# Tuning a minibinder against a sigma-54 interaction domain

The starting design was a 74-residue minibinder that rested two helices and their connecting loop against a sigma-54 factor interaction domain-containing protein from an Acidobacteriota bacterium.

Target: MPAAKKHPELKDFVRTKNDSMRALLQTVEKVLDHDVNVFILGESGVGKDYFAEAIHSCGKRREKPLVRIDCAAIPADLFEAEIFGFEKGTFTDAVARKAGKLEMAHGGTVYFDAVTSLTANLQAKLLRAIQDKSFTRLGGHEAISFDARIVSSSSTAVESLRNDLLYRINVVTLTIPPLRERREDIPQLARMFVARRKHGIDDAAMQMLMEHRWPGNIRELRNAIDRAVLLEETDVITPNALPSFTSDPVESAAEQQWTLEQLEARYIREVLRQTRNNYSRAAEILGINRKTLLEKRRKYGIE

Starting design: GREELKRQKAEADEESVAEQKAYAEKVQALHSPESDLSNEEIGREEHRLKKANEAFDRVYLARADELDRQIAAA

The predicted pose of the binder on its target:
């Protein structure tokens, strides 16, 4: 019998065998019943939207609206009208008053997806609303209060955000690791995506899935499984139904037309990550002296 | 003069950013997996930090708005 519970628990959304993901989920558990502002970082396709939804649905505002604002999708010249709304007659086609997304989020949760896509001017306007806990519609003078839990996300570095905005929306940071750093989870994710459409995935096919880097992360994995289910003629997914995964990073970089600097920066970043920022060891692996490594780190903006 | 007012505004803004950063770091630590605090203890400490931060922010915003008015008038 389904649980008698009235709302989902975090474990219903995310299961993992990966230590970094477990630590992340422990942090999420501690934020659920608090109105602390959360910032979700991670590559495209890692499930940032899914995490934002889980935080809302498992948190104390779960019975209130969850309003998503796709900062990358809304044209900059329309953003203010979408967010703050407008009064009748504010512009030529303003035939009636329209409530903005912040007004609709009052009492609930607002999710700023891809928040680093905002221009500096729009960031300033958003900051003013957050500081004042109120705003006005375009063309209006009425102060509209809003009280919403703020969840934000980005797949890119946050350096494009004003510091005054950054520290107000990023109070607790949740960094979702890319799929290649949580390979332990690939078997259960792949089997979940197969569901009842096939009887499983053979060992050779699973090995291929485990070896691929998944630059498109969970979204790419789901797409590969969906395609394999359609193409596979037997009851079990075999290597023949999977796309040809090229694991050669040089070939991939050439295919994407990377410059030598782009390739070098990526390699340095990876070696530093693998050595946990042990510069002496990283320099040995890279075949350069430590001073040169520090200069290249600064040149490429590597943390 | 106007230049002195701009210097005071920049200093106030920098102080505000530093305070918000410190606040965020303290709250993040409360929610860390390494934290031994119960959910109740987190709530109480977070509330205390939030109230202190709001008090600071109120003073800063009043000061920043006053400086902006004086700069515009100079």
């Amino acid at each position: 019998m389904p649980a008698a519970k009235k709302h989902p628990e975090l474990k219903d959304f995310v299961r993992t065998k990966n230590d970094s993901m477990r630590a992340l989920l422990q942090t999420v558990e501690k934020v659920l019943d608090h109105d602390v502002n959360v910032f979700i970082l991670g590559e495209s396709g890692v499930g940032k939207d899914y995490f934002a939804e889980a935080i809302h649905s498992c948190g104390k505002r779960r019975e209130k609206p969850l309003v998503r604002i796709d900062c990358a999708a809304i044209p900059a010249d329309l953003f203010e009208a979408e967010i703050f709304g407008f009064e009748k007659g504010t512009f030529t086609d303003a035939v009636a008053r329209k409530a903005g997304k912040l007004e609709m989020a009052h009492g609930g949760t607002v999710y700023f997806d891809a928040v680093t896509s905002l221009t500096a001017n729009l960031q300033a306007k958003l900051l003013r609303a957050i500081q004042d806990k109120s705003f006005t519609r375009l063309g209006g003078h009425e102060a509209i209060s809003f009280d919403a839990r703020i969840v934000s996300s980005s797949s890119t570095a946050v350096e494009s955000l004003r510091n005054d905005l950054l520290y107000r929306i990023n109070v607790v940071t949740l960094t979702i690791p890319p799929l290649r750093e949580r390979r332990e989870d690939i078997p259960q994710l792949a089997r979940m995506f197969v569901a009842r459409r096939k009887h499983g995935i053979d060992d050779a096919a699973m090995q291929m899935l485990m070896e691929h880097r998944w630059p498109g992360n969970i979204r790419e994995l789901r797409n590969a499984i969906d395609r394999a289910v359609l193409l596979e003629e037997t009851d079990v997914i075999t290597p023949n139904a999977l796309p040809s995964f090229t694991s050669d990073p040089v070939e991939s970089a050439a295919e994407q037309q990377w410059t030598l600097e782009q390739l070098e920066a990526r390699y340095i970043r990876e070696v530093l990550r693998q050595t946990r920022n042990n510069y002496s060891r990283a320099a040995e692996i890279l075949g350069i002296n430590r001073k040169t490594l520090l200069e290249k780190r600064r040149k490429y903006g590597i943390e | 003069g106007r230049e002195e007012l701009k210097r005071q505004k920049a200093e106030a803004d920098e102080e505000s950013v530093a305070e918000q950063k410190a606040y965020a770091e303290k709250v993040q630590a409360l929610h860390s997996p390494e934290s031994d605090l119960s959910n109740e203890e987190i709530g109480r400490e977070e509330h205390r930090l939030k109230k202190a931060n709001e008090a600071f922010d109120r003073v800063y915003l009043a000061r920043a708005d006053e400086l902006d008015r004086q700069i515009a008038a100079a």

Helix 1 ran along the target's Y167, R168 and V171, and the loop sat by its K30. Helix 2 stretched from the target's H34 to its Q131, forming salt bridges with K133 and R168.

All structures and binding outcomes here came from computation, not experiment. Each round edited the binder and compared the result with the incumbent, the best design so far.

## Helix 1 and the loop

Round 1 combined V17A and K21Y. V17 had rested on the target's D164 and Y167, and K21 on Y167. The pair was predicted to impair binding severely, and no reliable pose emerged. Shrinking one neighbour of Y167 while enlarging another may have spoiled the fit, though neither edit was isolated.

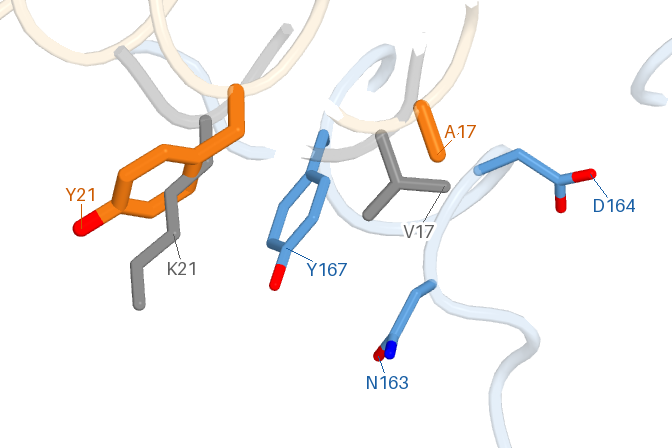
V17A and K21Y near target N163, D164 and Y167, with old side chains gray, new ones orange and target residues blue. Here and below, any dashes link polar atoms that lie close in one sampled model; the text counts only contacts that most of the models share.

Round 2 tried A24G, removing a methyl group that lay against the target's V171. Predicted binding was essentially unchanged, so alanine stayed. Glycine only grazed V171, suggesting that this small contact contributed little.

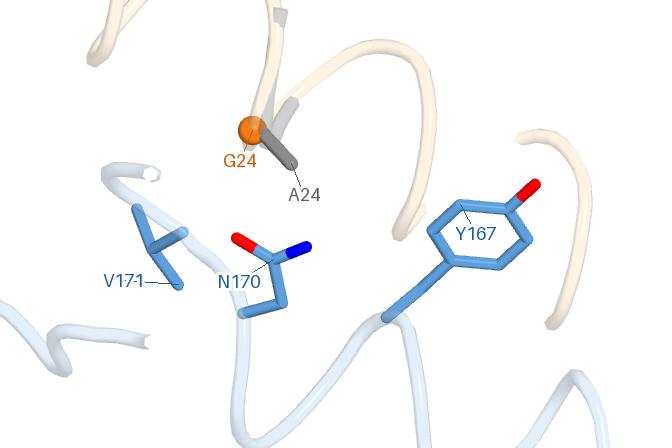
A24G beside target Y167, N170 and V171.

Round 3 paired K21I, at the contact with target Y167, with S35G, where the binder's backbone hydrogen-bonded to target K30. Predicted binding was greatly impaired, and the placement became uncertain. Isoleucine lacks lysine's reach and charge, while glycine can loosen a loop; either could have mattered.

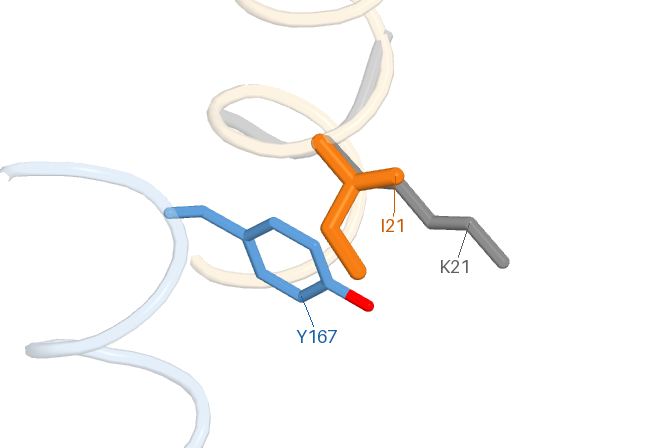
K21I, overlaid on the incumbent's pose, with target Y167.

In round 4, Q20G removed a side chain that leaned on the target's R168. This was predicted to improve binding, and the variant became the incumbent. G20 scarcely reached Y167 or R168, but the binder's S16 gained hydrogen bonds to R168. Farther away, binder E46 gained one to the backbone of target V36, and binder I42 lost touch with target K30. Removing glutamine may have let R168 settle against helix 1.

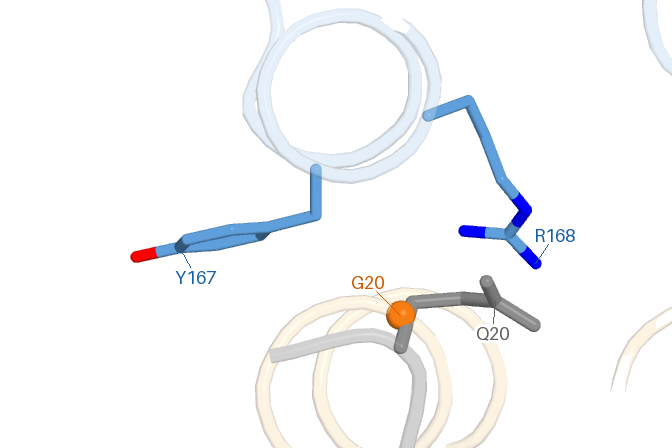
Q20G with target Y167 and R168.

## Along helix 2

Round 5 made D57E. The aspartate had hydrogen-bonded to the target's Q131 and formed a salt bridge with its R168. The edit was predicted to impair binding and was dropped. Glutamate kept the bridge but lost Q131, and among other shifts, the backbone hydrogen bond from binder S16 to R168 vanished. Charge alone seemed insufficient: the shorter acid probably suited the spacing of both partners.

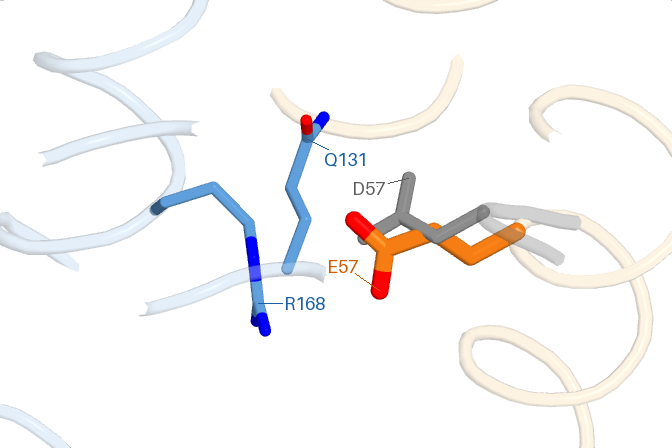
D57E with target Q131 and R168.

Round 6 brought K50R and E54Y together. K50 had just brushed the target's D35, whereas E54 formed a salt bridge with its K133. A large impairment of binding was predicted, with no dependable pose. Losing the bridge was a plausible cause, but the arginine's part remained unknown.

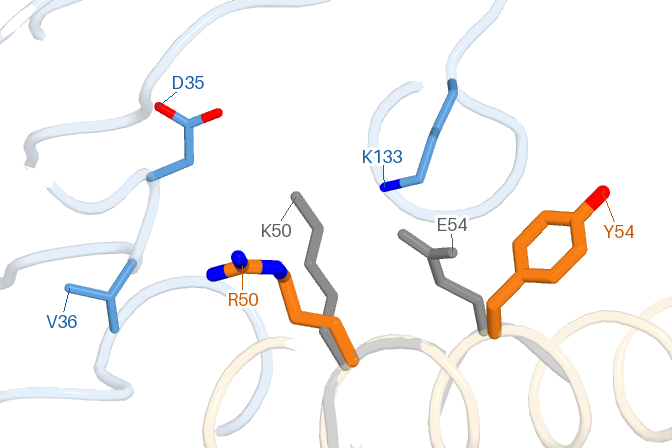
E54Y and K50R, overlaid on the incumbent's pose, with target D35, V36 and K133.

Round 7 tested N39D with L61A. N39 had hydrogen-bonded to the target's H34, and L61 lay against its R128, Q131 and D132. These edits were predicted to impair binding heavily, leaving the complex poorly defined. Aspartate lacks asparagine's hydrogen-bond donor and alanine covers less surface than leucine, so either end of the helix might have suffered.

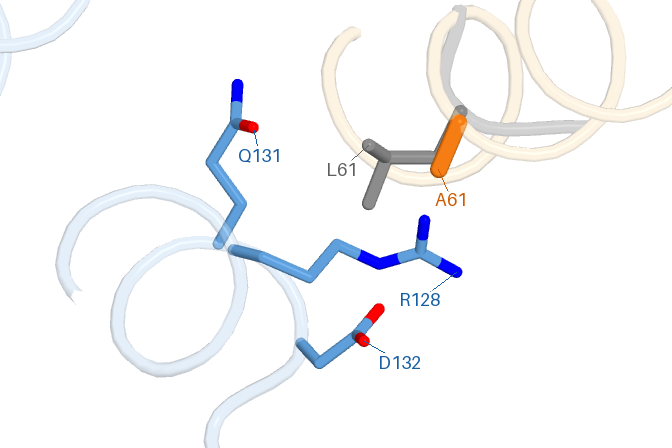
L61A, overlaid on the incumbent's pose, with target R128, Q131 and D132.

Round 8 introduced D57K, reversing the charge of the residue that linked the target's Q131 and R168. Binding was predicted to be badly impaired, and the binder found no convincing placement. Lysine would probably repel R168. Together with D57E, this suggested that both charge and length mattered here.

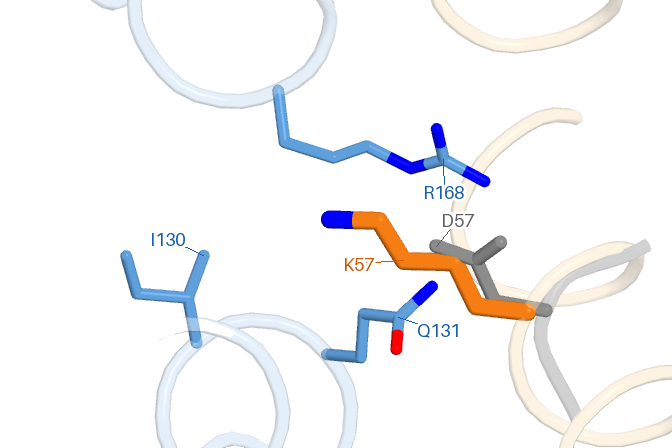
D57K, overlaid on the incumbent's pose, with target I130, Q131 and R168.

Round 9 reversed another charge with E46K. The glutamate had touched the target's H34 and V36 and hydrogen-bonded to the V36 backbone. The prediction was sharply impaired binding, without a trustworthy pose. A flexible positive side chain may have been a poor match for this partly nonpolar patch near the target's K30.

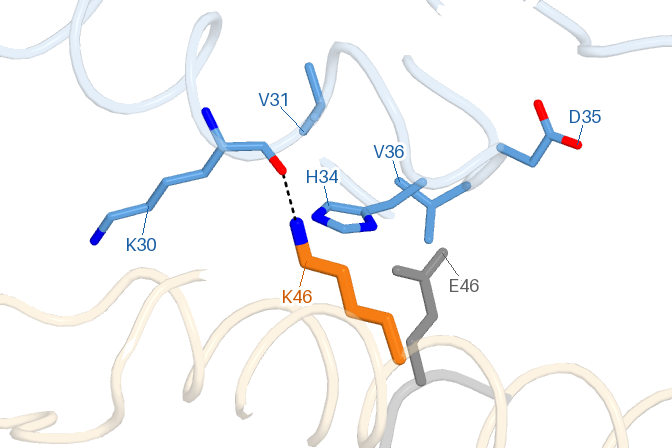
E46K among target K30, V31, H34, D35 and V36.

## The contact with Y167

Round 10 made K21L alone, again replacing the lysine that lay along the target's Y167. That single edit was predicted to impair binding drastically, and no credible pose remained. Lysine can offer an aromatic ring both a long hydrocarbon stem and a positive charge. Leucine, isoleucine and tyrosine all lack that combination, which could explain all three results, although only leucine was tested by itself.

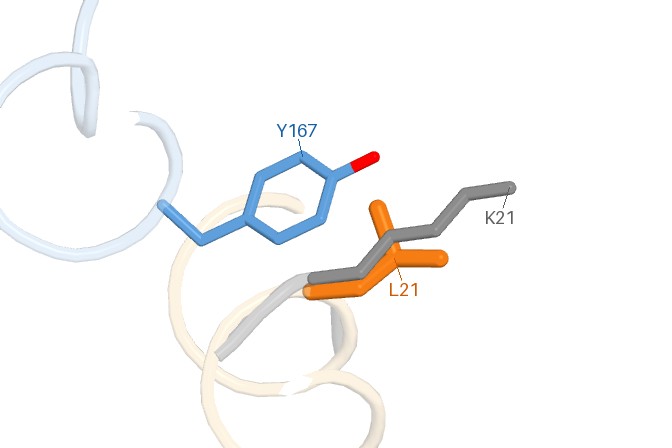
K21L beside target Y167.

## Around the target's H34

Round 11 tried I42H, at a residue resting on the target's H34. It was predicted to impair binding, and isoleucine was retained. Histidine still touched H34, but the binder's H31 no longer did. Hydrogen bonds from binder Q28 to target T173 and from binder S35 to target K30 also disappeared. The polar ring may have nudged the surrounding interface out of register.

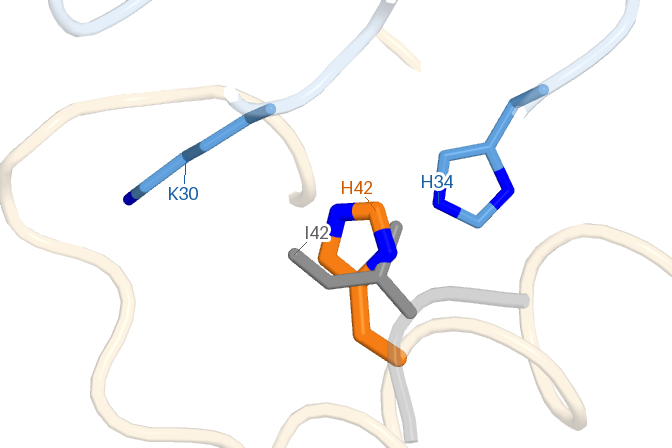
I42H with target K30 and H34.

Round 12 combined Q28M and I42M. Q28 had hydrogen-bonded to the backbone of the target's T173, and I42 met its H34. Predicted binding was strongly impaired, with the pose left in doubt. Methionine cannot donate glutamine's hydrogen bond and is floppier than isoleucine, but the two effects could not be separated.

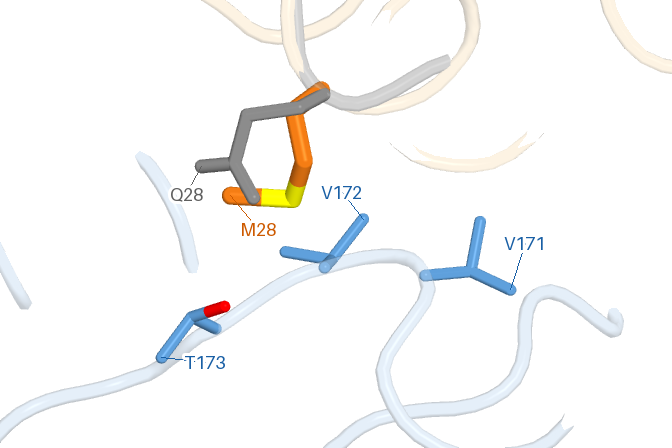
Q28M, overlaid on the incumbent's pose, with target V171, V172 and T173.

In round 13, H31F replaced a histidine that hydrogen-bonded to the backbone of target K30 and nestled against V31, H34 and V172. The edit was predicted to improve binding greatly and joined Q20G in the incumbent. Phenylalanine gave up the hydrogen bond but contacted K30, V31, H34, V36 and V172, while binder E46 lost its H34 contact and its hydrogen bond to V36. The valine-lined site apparently preferred a nonpolar ring to a polar one.

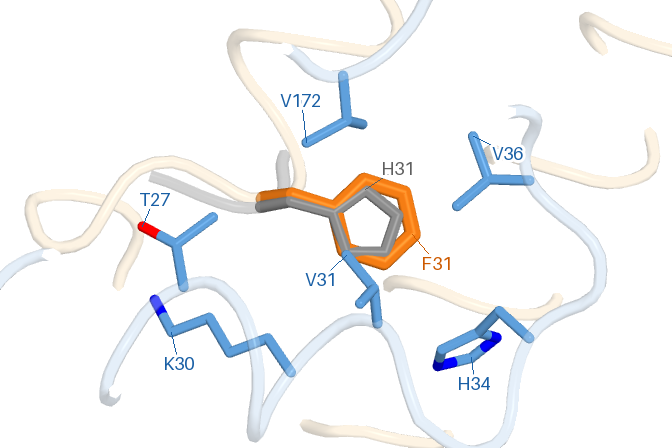
H31F among target T27, K30, V31, H34, V36 and V172.

Round 14 paired E46F with N53L. By then E46 only skimmed the target's V36, and N53 hardly met its R168. Together they were predicted to improve binding, and both were kept. F46 lay against the target's H34, D35 and V36, and L53 against R168. Each seemed to turn a marginal polar contact into fuller packing, though neither could be credited alone.

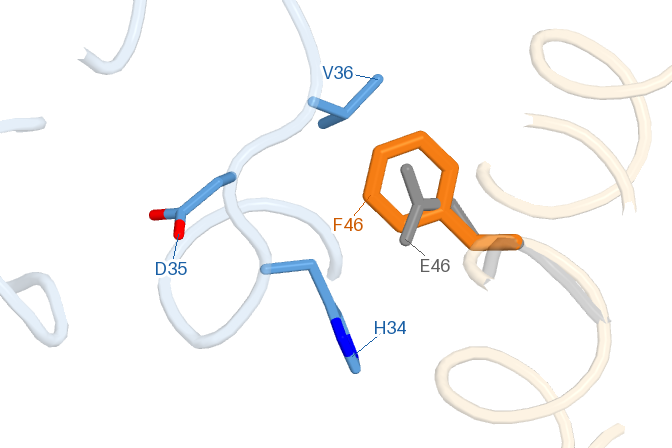
E46F with target H34, D35 and V36.

## The interface as a whole

The best design carried Q20G, H31F, E46F and N53L. It had a confidently modelled interface and was predicted to bind far better than the start.

Final design: GREELKRQKAEADEESVAEGKAYAEKVQALFSPESDLSNEEIGREFHRLKKALEAFDRVYLARADELDRQIAAA

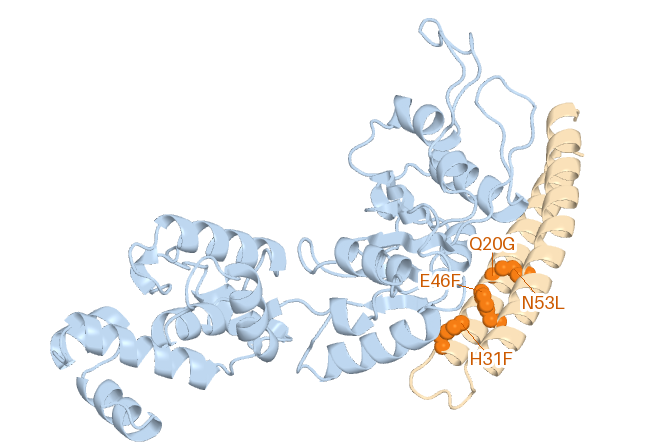
The final complex, with the target pale blue, the binder pale orange and side chains differing from the start as orange spheres.

The predictions favored nonpolar bulk around the target's V31, H34, V36 and V172: phenylalanine at binder position 31, isoleucine at 42 and, tested only alongside L53, phenylalanine at 46. Around the target's Y167 and R168, they favored lysine at 21, glycine at 20 and a short acid at 57 that also reached Q131. The binder's V17, Q28, S35, N39, E54 and L61 looked worth keeping, although each was changed only in a pair. The choices to avoid were leucine at 21, histidine at 42, lysine at 46 or 57, and a longer acid at 57.